# Fitting a helical minibinder to a charged, proline-rich surface

The site on this target, an HxlR-family transcriptional regulator from Bacillota, posed a mixed chemical problem. Its helices displayed lysines and arginines, whose charges are costly to bury without a partner, while a neighbouring loop presented nonpolar prolines and valine. A 70-residue minibinder had to accommodate both surfaces.

Target sequence: MIIKPQYCQIQDALSILVGKWKPIILLYLMSEGTMRYGEFKKALVGITPKMLTSQLRDLEEEGFISRKVYPEVPPKVEYSITEYGMTLKPILVAMHDWGTKHIIRRSEM

Starting binder: MSVYEKIYEKAYEIGRDRFVEIFMEYMDEGASAVLKALGVEADDYDEDDVWDLYIAVMDGKDLVIEFAMR

In silico complex, binder last:
Amino acid sequence: MIIKPQYCQIQDALSILVGKWKPIILLYLMSEGTMRYGEFKKALVGITPKMLTSQLRDLEEEGFISRKVYPEVPPKVEYSITEYGMTLKPILVAMHDWGTKHIIRRSEM
Amino acid sequence: MSVYEKIYEKAYEIGRDRFVEIFMEYMDEGASAVLKALGVEADDYDEDDVWDLYIAVMDGKDLVIEFAMR
């Protein structure tokens, strides 16, 4: 398959996933299944509450994750990856593999 | 009345949009800063429960509306 740059959708795809946190959030959910906001805060060292809220909202708007609010006091909020979100797994694994090789190459330079 | 019920009542009093505005302004300073800005006195609470409560209010779930009208 030949991709002509002027018709390529790669820029749109990257804009959806760009940033440090969105790929990592997705990978945690793929591994853990379901996570709460506080569990993300512990796992994602250095993320601010405002940033985490924004990242989760963006991922939910794209349909990659779902949010479930349990009606109790205080409420319990859980996040899970969707079936559509799981379609990103081979892409994220490929990016991780390439990134690992690149960082090793750089450190040997 | 629990601190969480007080926070829900404040959401009803000032409205969801203003409630979200206060969280967005202060949440990076911590839950205590948010509660101070809301005028909610609190001795003992779980910060993660405060964030879950904020998410529930921001989401606009019927629970928040139903509880606030209690």
């Amino acid at each position: 398959m030949i991709i002509k740059p002027q018709y390529c959708q790669i820029q749109d795809a990257l804009s959806i996933l760009v940033g440090k946190w969105k790929p990592i959030i997705l990978l945690y959910l793929m591994s853990e299944g379901t996570m709460r906001y506080g569990e993300f805060k512990k796992a994602l060292v250095g993320i601010t509450p405002k940033m985490l809220t924004s990242q989760l909202r963006d991922l939910e708007e794209e349909g990659f994750i779902s949010r479930k609010v349990y009606p109790e006091v205080p409420p319990k909020v859980e996040y899970s990856i969707t079936e559509y979100g799981m379609t990103l797994k081979p892409i994220l694994v490929a990016m991780h593999d390439w990134g690992t090789k690149h960082i090793i190459r750089r450190s040997e330079m | 009345m629990s601190v969480y019920e007080k926070i829900y009542e404040k959401a009803y009093e000032i409205g969801r949009d203003r409630f979200v505005e206060i969280f967005m302004e202060y949440m990076d300073e911590g839950a205590s800063a948010v509660l101070k800005a809301l005028g909610v006195e609190a001795d003992d609470y779980d910060e993660d429960d405060v964030w879950d409560l904020y998410i529930a209010v921001m989401d606009g779930k019927d629970l928040v509306i139903e509880f606030a009208m209690r």

All structures and binding effects described here were inferred by computation, and none was observed experimentally. Each candidate was made from the best design so far, called the reference, and compared with it. Substitutions were carried forward only when a candidate became the reference.

## Candidate 1

The first candidate combined E5I, D28Y and Y54Q. Binder Asp28 had rested against target Thr48 and Lys50, hydrogen-bonding to the Lys50 backbone, while binder Glu5 and Tyr54 only grazed the target.

It scored far below the reference and gave no reliable bound structure. Tyrosine may have been unable to replace the compact aspartate's hydrogen bond, though the other substitutions could also have mattered.

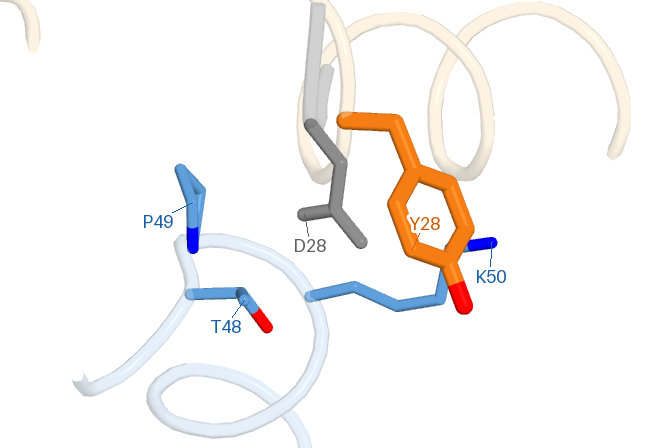
D28Y near target Thr48, Pro49 and Lys50, with the variant overlaid on the earlier pose (old side chain gray, new orange, target blue). Dashes in these pictures mark polar contacts in a single prediction; some don't hold up in repeat predictions, and the text doesn't count them.

## Candidate 2

Next came E5K, M58E and G60N. Binder Glu5 had brushed target Val73, binder Met58 had leaned on target Thr53, and binder Gly60 had no lasting contact.

The candidate scored above the reference and replaced it. Binder Glu58 formed a salt bridge with target Arg57, and binder Phe67 gained contact with target Glu72; positions 5 and 60 gained nothing. Removing a greasy side chain near an arginine may have helped, but no single substitution could be credited.

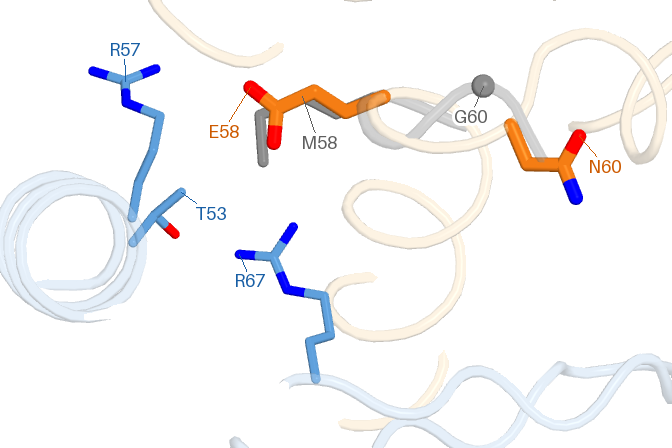
M58E and G60N beside target Thr53, Arg57 and Arg67.

## Candidate 3

S2R, D28M and D48L altered binder Ser2, which skimmed target Val73; binder Asp28, bonded to the target Lys50 backbone; and binder Asp48, which lay against target Gly38.

Together they were expected to hurt greatly. Binder Met28 touched target Pro49 without the hydrogen bond, binder Leu48 met target Arg36 and Gly38, and the new arginine found no partner. Removing two carboxylates from a basic surface was a plausible cause.

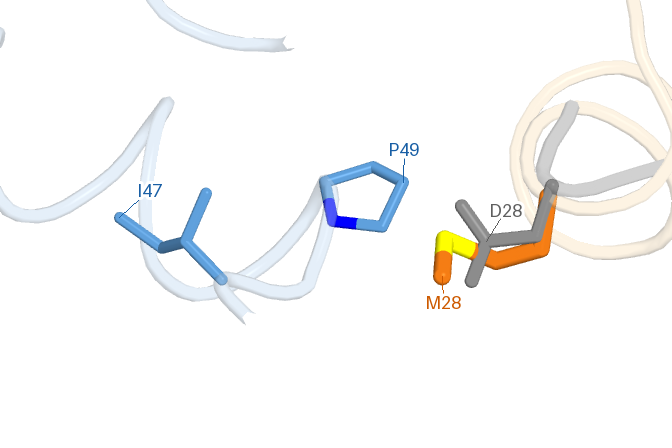
D28M near target Ile47 and Pro49, with the old binder overlaid on the new pose.

## Candidate 4

This candidate carried M24R, M27Q and F67Y. Both methionines had contacted target Lys50, with binder Met27 also reaching target Pro49. Binder Phe67 had covered target Pro71, Glu72 and Val73.

It scored far below the reference, although binder Tyr67 hydrogen-bonded to the backbone of target Pro71 and Glu72. Binder Gln27 kept its neighbours, but binder Arg24 scarcely reached target Lys50. Placing a positive charge near that lysine may have outweighed the new bonds.

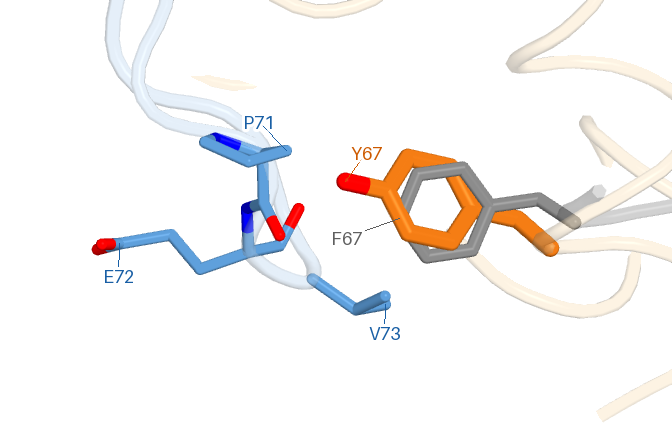
F67Y against target Pro71, Glu72 and Val73.

## Candidate 5

D28S replaced the aspartate bonded to target Lys50, and I55E replaced an isoleucine lying against target Arg67 and Val77.

The pair was expected to hurt severely, and the binder could not be placed with confidence. Serine may have been too short for the backbone bond, and glutamate probably suited the nonpolar valine poorly.

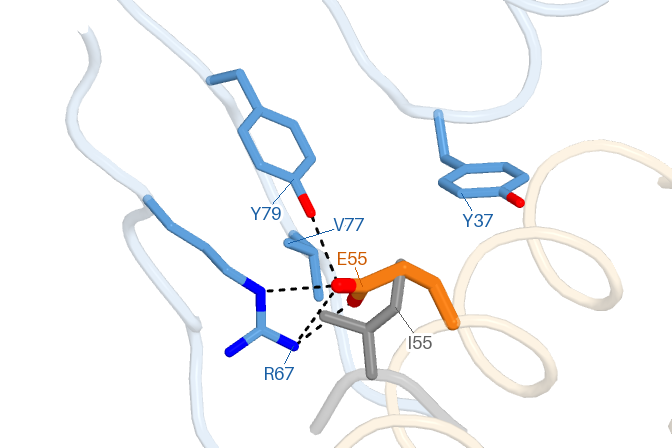
I55E among target Tyr37, Arg67, Val77 and Tyr79.

## Candidate 6

D48E, D52P and F67L came together. Binder Asp52 had formed a salt bridge with target Arg36 and touched target Val77. The other two positions had met target Gly38 and the Pro71–Val73 stretch, respectively.

The result scored far below the reference. Binder Pro52 contacted target Pro75 but offered no charge, while binder Glu48 and Leu67 made only glancing contacts. The lost salt bridge and looser packing were likely contributors.

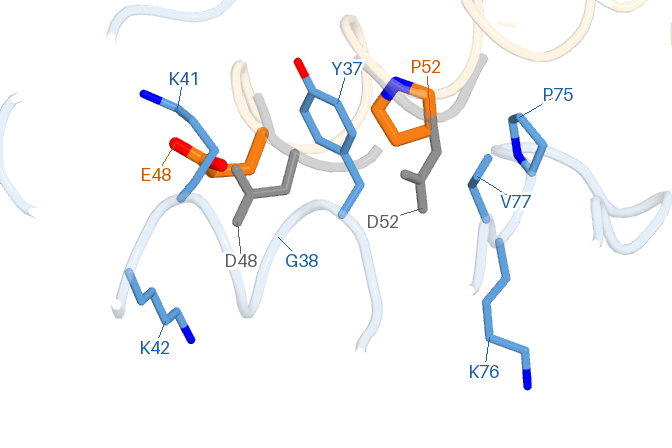
D52P and D48E, with target Gly38, Lys41, Pro75 and Val77.

## Candidate 7

D48E, beside target Gly38, was now paired with D52F, at the binder's partner for target Arg36.

These substitutions were expected to hurt badly, and no dependable complex emerged. Phenylalanine could not supply the aspartate's charge and may have crowded the site, although its effect was not separated from that of D48E.

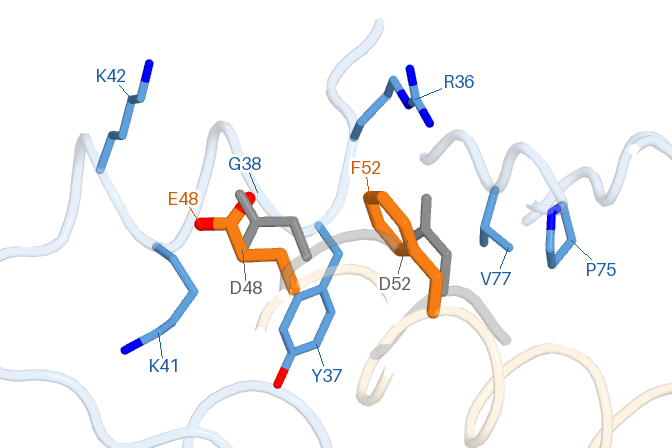
D52F and D48E near target Arg36, Gly38, Pro75 and Val77.

## Candidate 8

The substitutions were Y8N, D48P and L53M. Binder Tyr8 had lain across target Val73 and Pro75, binder Leu53 against that same proline, and binder Asp48 against target Gly38.

Scoring far below the reference, the candidate had no trustworthy bound arrangement. A small, polar asparagine may have covered the nonpolar loop poorly, and proline removed a charge near target lysines.

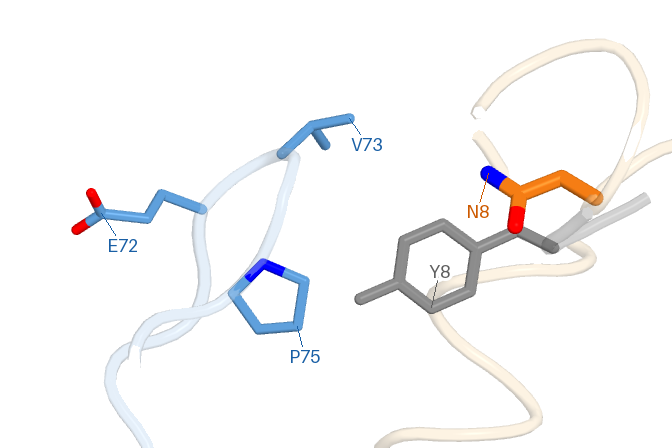
Y8N near target Glu72, Val73 and Pro75, with the variant superimposed on the earlier pose.

## Candidate 9

S2I, Y4W and D48E changed residues that had, respectively, grazed target Val73, rested on target Pro74 and touched target Gly38.

The combination scored far below the reference. Binder Trp4 stayed on target Pro74, and binder Glu48 gained a salt bridge with target Arg36. However, binder Tyr8 lost target Pro75 and binder Leu63 lost target Pro71, suggesting that the larger side chains shifted the fit along the loop.

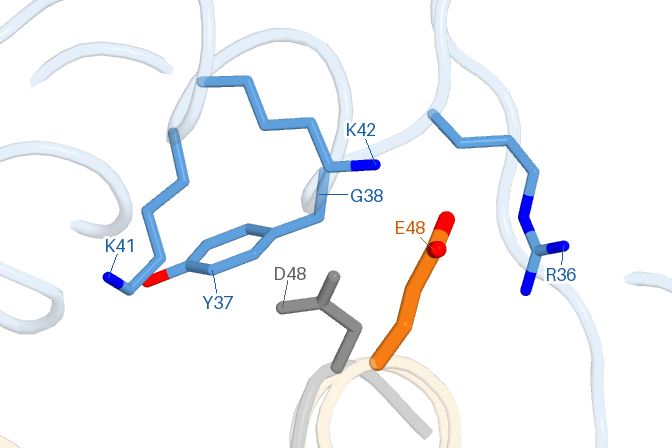
D48E with target Arg36, Tyr37, Gly38, Lys41 and Lys42.

## Candidate 10

D48H and D52T exchanged the aspartate beside target Gly38 and the one paired with target Arg36.

They were expected to hurt. Binder His48 reached target Gly38 and Lys41, and binder Thr52 contacted target Pro75, Lys76 and Val77. Yet target Arg36 lost its salt bridges to both position 52 and binder Asp49. The added packing apparently did not repay the lost charge.

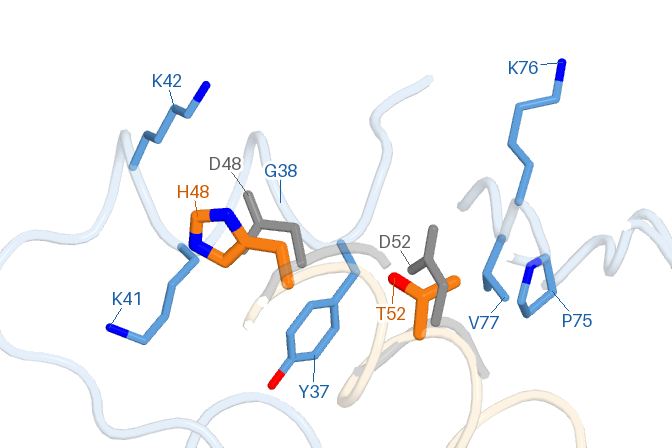
D52T and D48H near target Gly38, Lys41, Pro75, Lys76 and Val77.

## Candidate 11

This candidate combined D49L, W51L and F67Y. Binder Asp49 had paired with target Arg36 and touched Pro74, binder Trp51 had spanned target Tyr37 and Pro49, and binder Phe67 had lain along the loop.

It scored below the reference. Both leucines kept their packing partners, but the salt bridge disappeared and binder Tyr67 lacked the contact with target Val73. Leucine may have filled the tryptophan's space less completely.

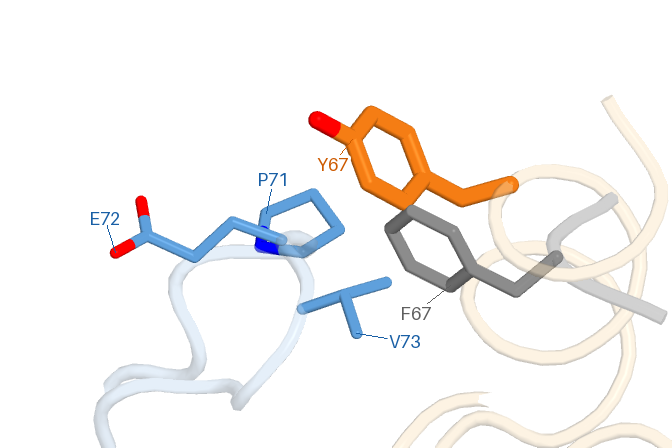
F67Y alongside target Pro71, Glu72 and Val73.

## Candidate 12

Y8F removed the hydroxyl from the ring on target Val73 and Pro75, while M27V shortened the side chain on target Pro49 and Lys50.

The candidate scored far below the reference, and its placement was uncertain. Valine, which has less reach than methionine and suits helices less well, was a reasonable suspect, but Y8F could not be excluded.

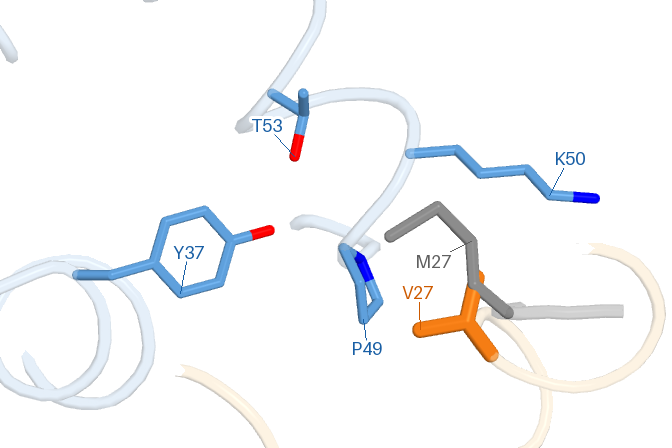
M27V among target Tyr37, Pro49, Lys50 and Thr53.

## Candidate 13

Y4E and L53F altered the binder's contacts with target Pro74 and Pro75, respectively.

The changes were expected to hurt substantially, and modelling found no convincing complex. Aromatic rings pack well against proline, so glutamate probably gave up a useful surface. Phenylalanine may also have fitted the leucine's space poorly.

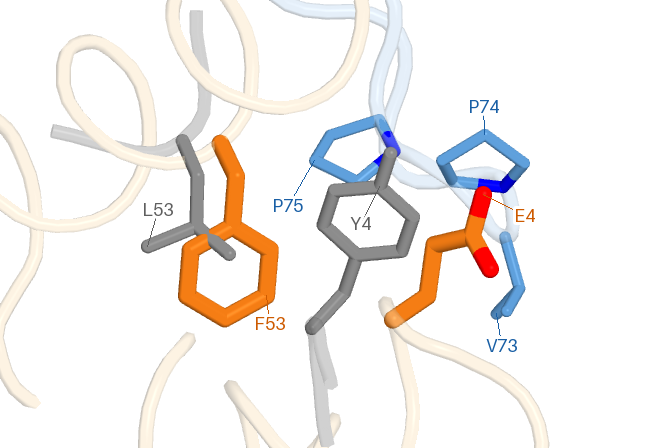
Y4E and L53F beside target Val73, Pro74 and Pro75.

## Candidate 14

Y8L was combined with K61Y. Binder Tyr8 had covered target Val73 and Pro75, whereas binder Lys61 had no persistent partner on the target.

This pair scored above the reference and was carried forward. Binder Leu8 retained only target Val73, binder Tyr61 made no steady contact, and binder Asp28 lost its contact with target Thr48. The contacts did not explain the gain.

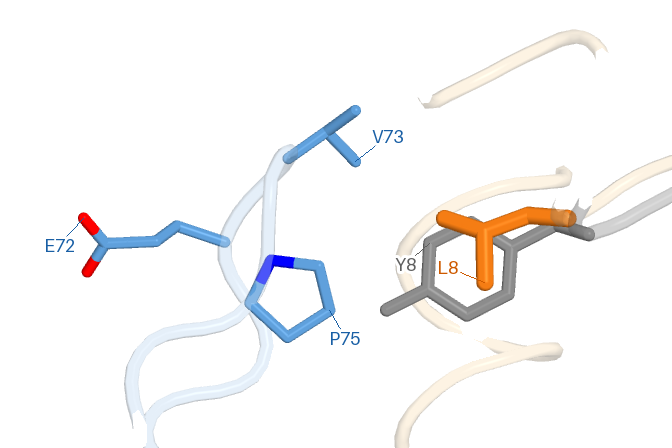
Y8L next to target Glu72, Val73 and Pro75.

## Candidate 15

L8F, L53I and E58L followed. The two leucines had touched target Val73 and Pro75, respectively, and binder Glu58 had paired with target Arg57.

The set was expected to hurt. Binder Phe8 reached both loop residues and binder Ile53 kept target Pro75, but binder Leu58 hardly met target Arg57. A greasy side chain left near that charge may have offset the extra packing.

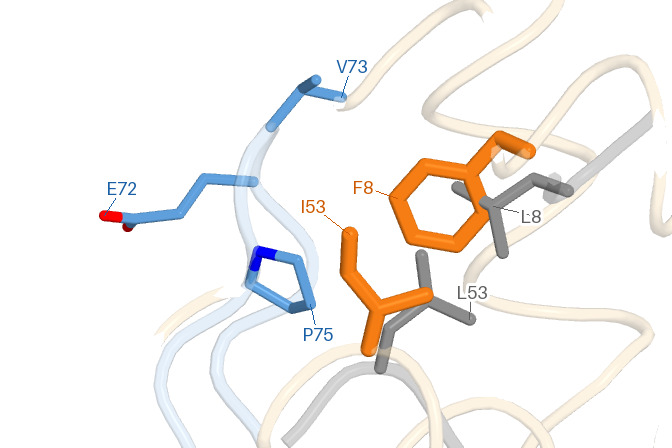
L8F and L53I with target Glu72, Val73 and Pro75.

## Candidate 16

Here the substitutions were D49K, E58P and F67Y. In the reference, binder Asp49 touched only target Pro74, binder Glu58 paired with target Arg57, and binder Phe67 met target Pro71 and Glu72.

The candidate scored above the reference and took its place. Binder Lys49 kept target Pro74, binder Tyr67 added target Val73, and binder Pro58 gave up the salt bridge. Elsewhere, binder Asp48 paired with target Lys42, binder Trp51 reached target Lys41, and the backbone of binder Ile55 hydrogen-bonded to target Arg67. A small repositioning of the binder's fourth helix may have produced these gains, though no substitution was tested alone.

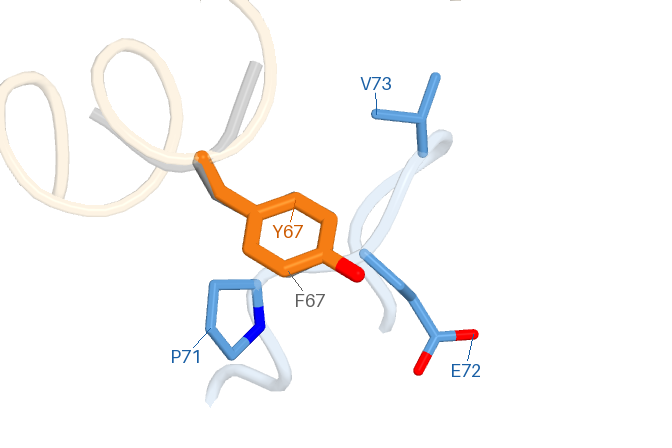
F67Y facing target Pro71, Glu72 and Val73.

## Candidate 17

Y4W, D28H and K49W changed two residues resting on target Pro74, along with the aspartate bonded to the target Lys50 backbone.

The candidate scored far below the reference, with no reliable bound model. Two tryptophans may have crowded one proline, and this loss of binder Asp28, like every earlier one, accompanied a large decline.

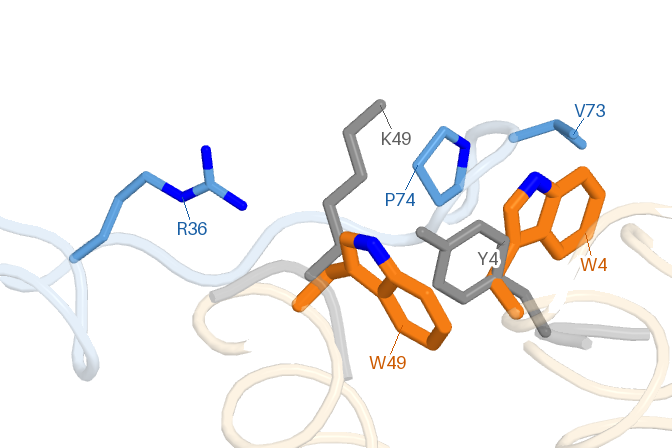
Y4W and K49W near target Arg36, Val73 and Pro74.

## Candidate 18

K5E, N60G and Y67F restored three starting residues. Binder Lys5 had brushed target Val73, binder Asn60 now touched target Val69, and binder Tyr67 covered target Pro71 through Val73.

Reverting them was expected to hurt greatly. Binder Phe67 kept the loop contacts, but binder Gly60 lost target Val69. Binder Asp48 also lost its salt bridge to target Lys42, and binder Asp52 its hydrogen bond to the target Val77 backbone. Flexible glycine may have loosened the helix carrying these residues.

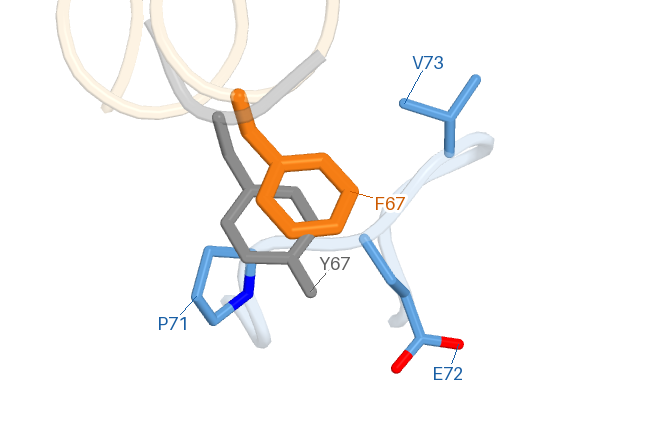
Y67F beside target Pro71, Glu72 and Val73.

## What the predictions favored

Candidate 16 was the best design overall and scored far above the start, with a confidently predicted interface. It carried E5K, Y8L, D49K, M58P, G60N, K61Y and F67Y.

Final binder: MSVYKKILEKAYEIGRDRFVEIFMEYMDEGASAVLKALGVEADDYDEDKVWDLYIAVPDNYDLVIEYAMR

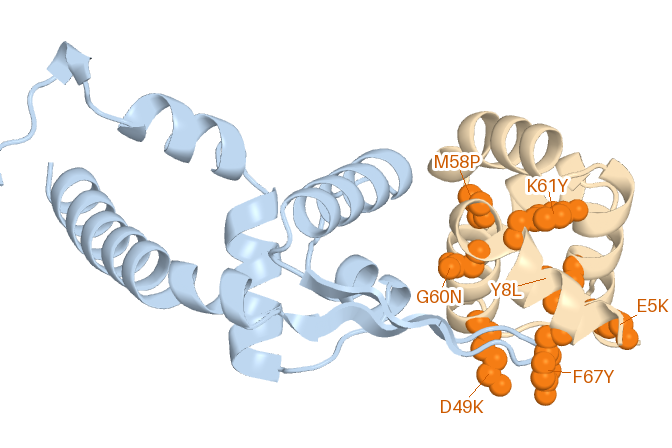
The final complex, with the target pale blue, the binder pale orange and side chains differing from the start as orange spheres.

On the basic surface, the predictions favored short, acidic side chains: binder Asp28 at the target Lys50 backbone, Asp48 at target Lys42, Asp52 at target Arg36, and Asp59 at target Arg57 and Arg67. Nonpolar packing lay beside them, with binder Met24 and Met27 on target Lys50, and binder Trp51 and Ile55 on target Tyr37.

Along the loop, they favored rings and moderately sized nonpolar groups: binder Tyr4 on target Pro74, Leu8 on target Val73, Leu53 on target Pro75, and Tyr67 across target Pro71 to Val73.

The predictions argued against replacing binder Asp28, Asp48 or Asp52, charging binder positions 4, 24 or 55, and shrinking binder Met27 or Trp51. Because substitutions always came in groups, these preferences remained inferences. Salt bridges from binder positions 49 and 58 were dispensable, and an added contact was no guarantee of better predicted binding.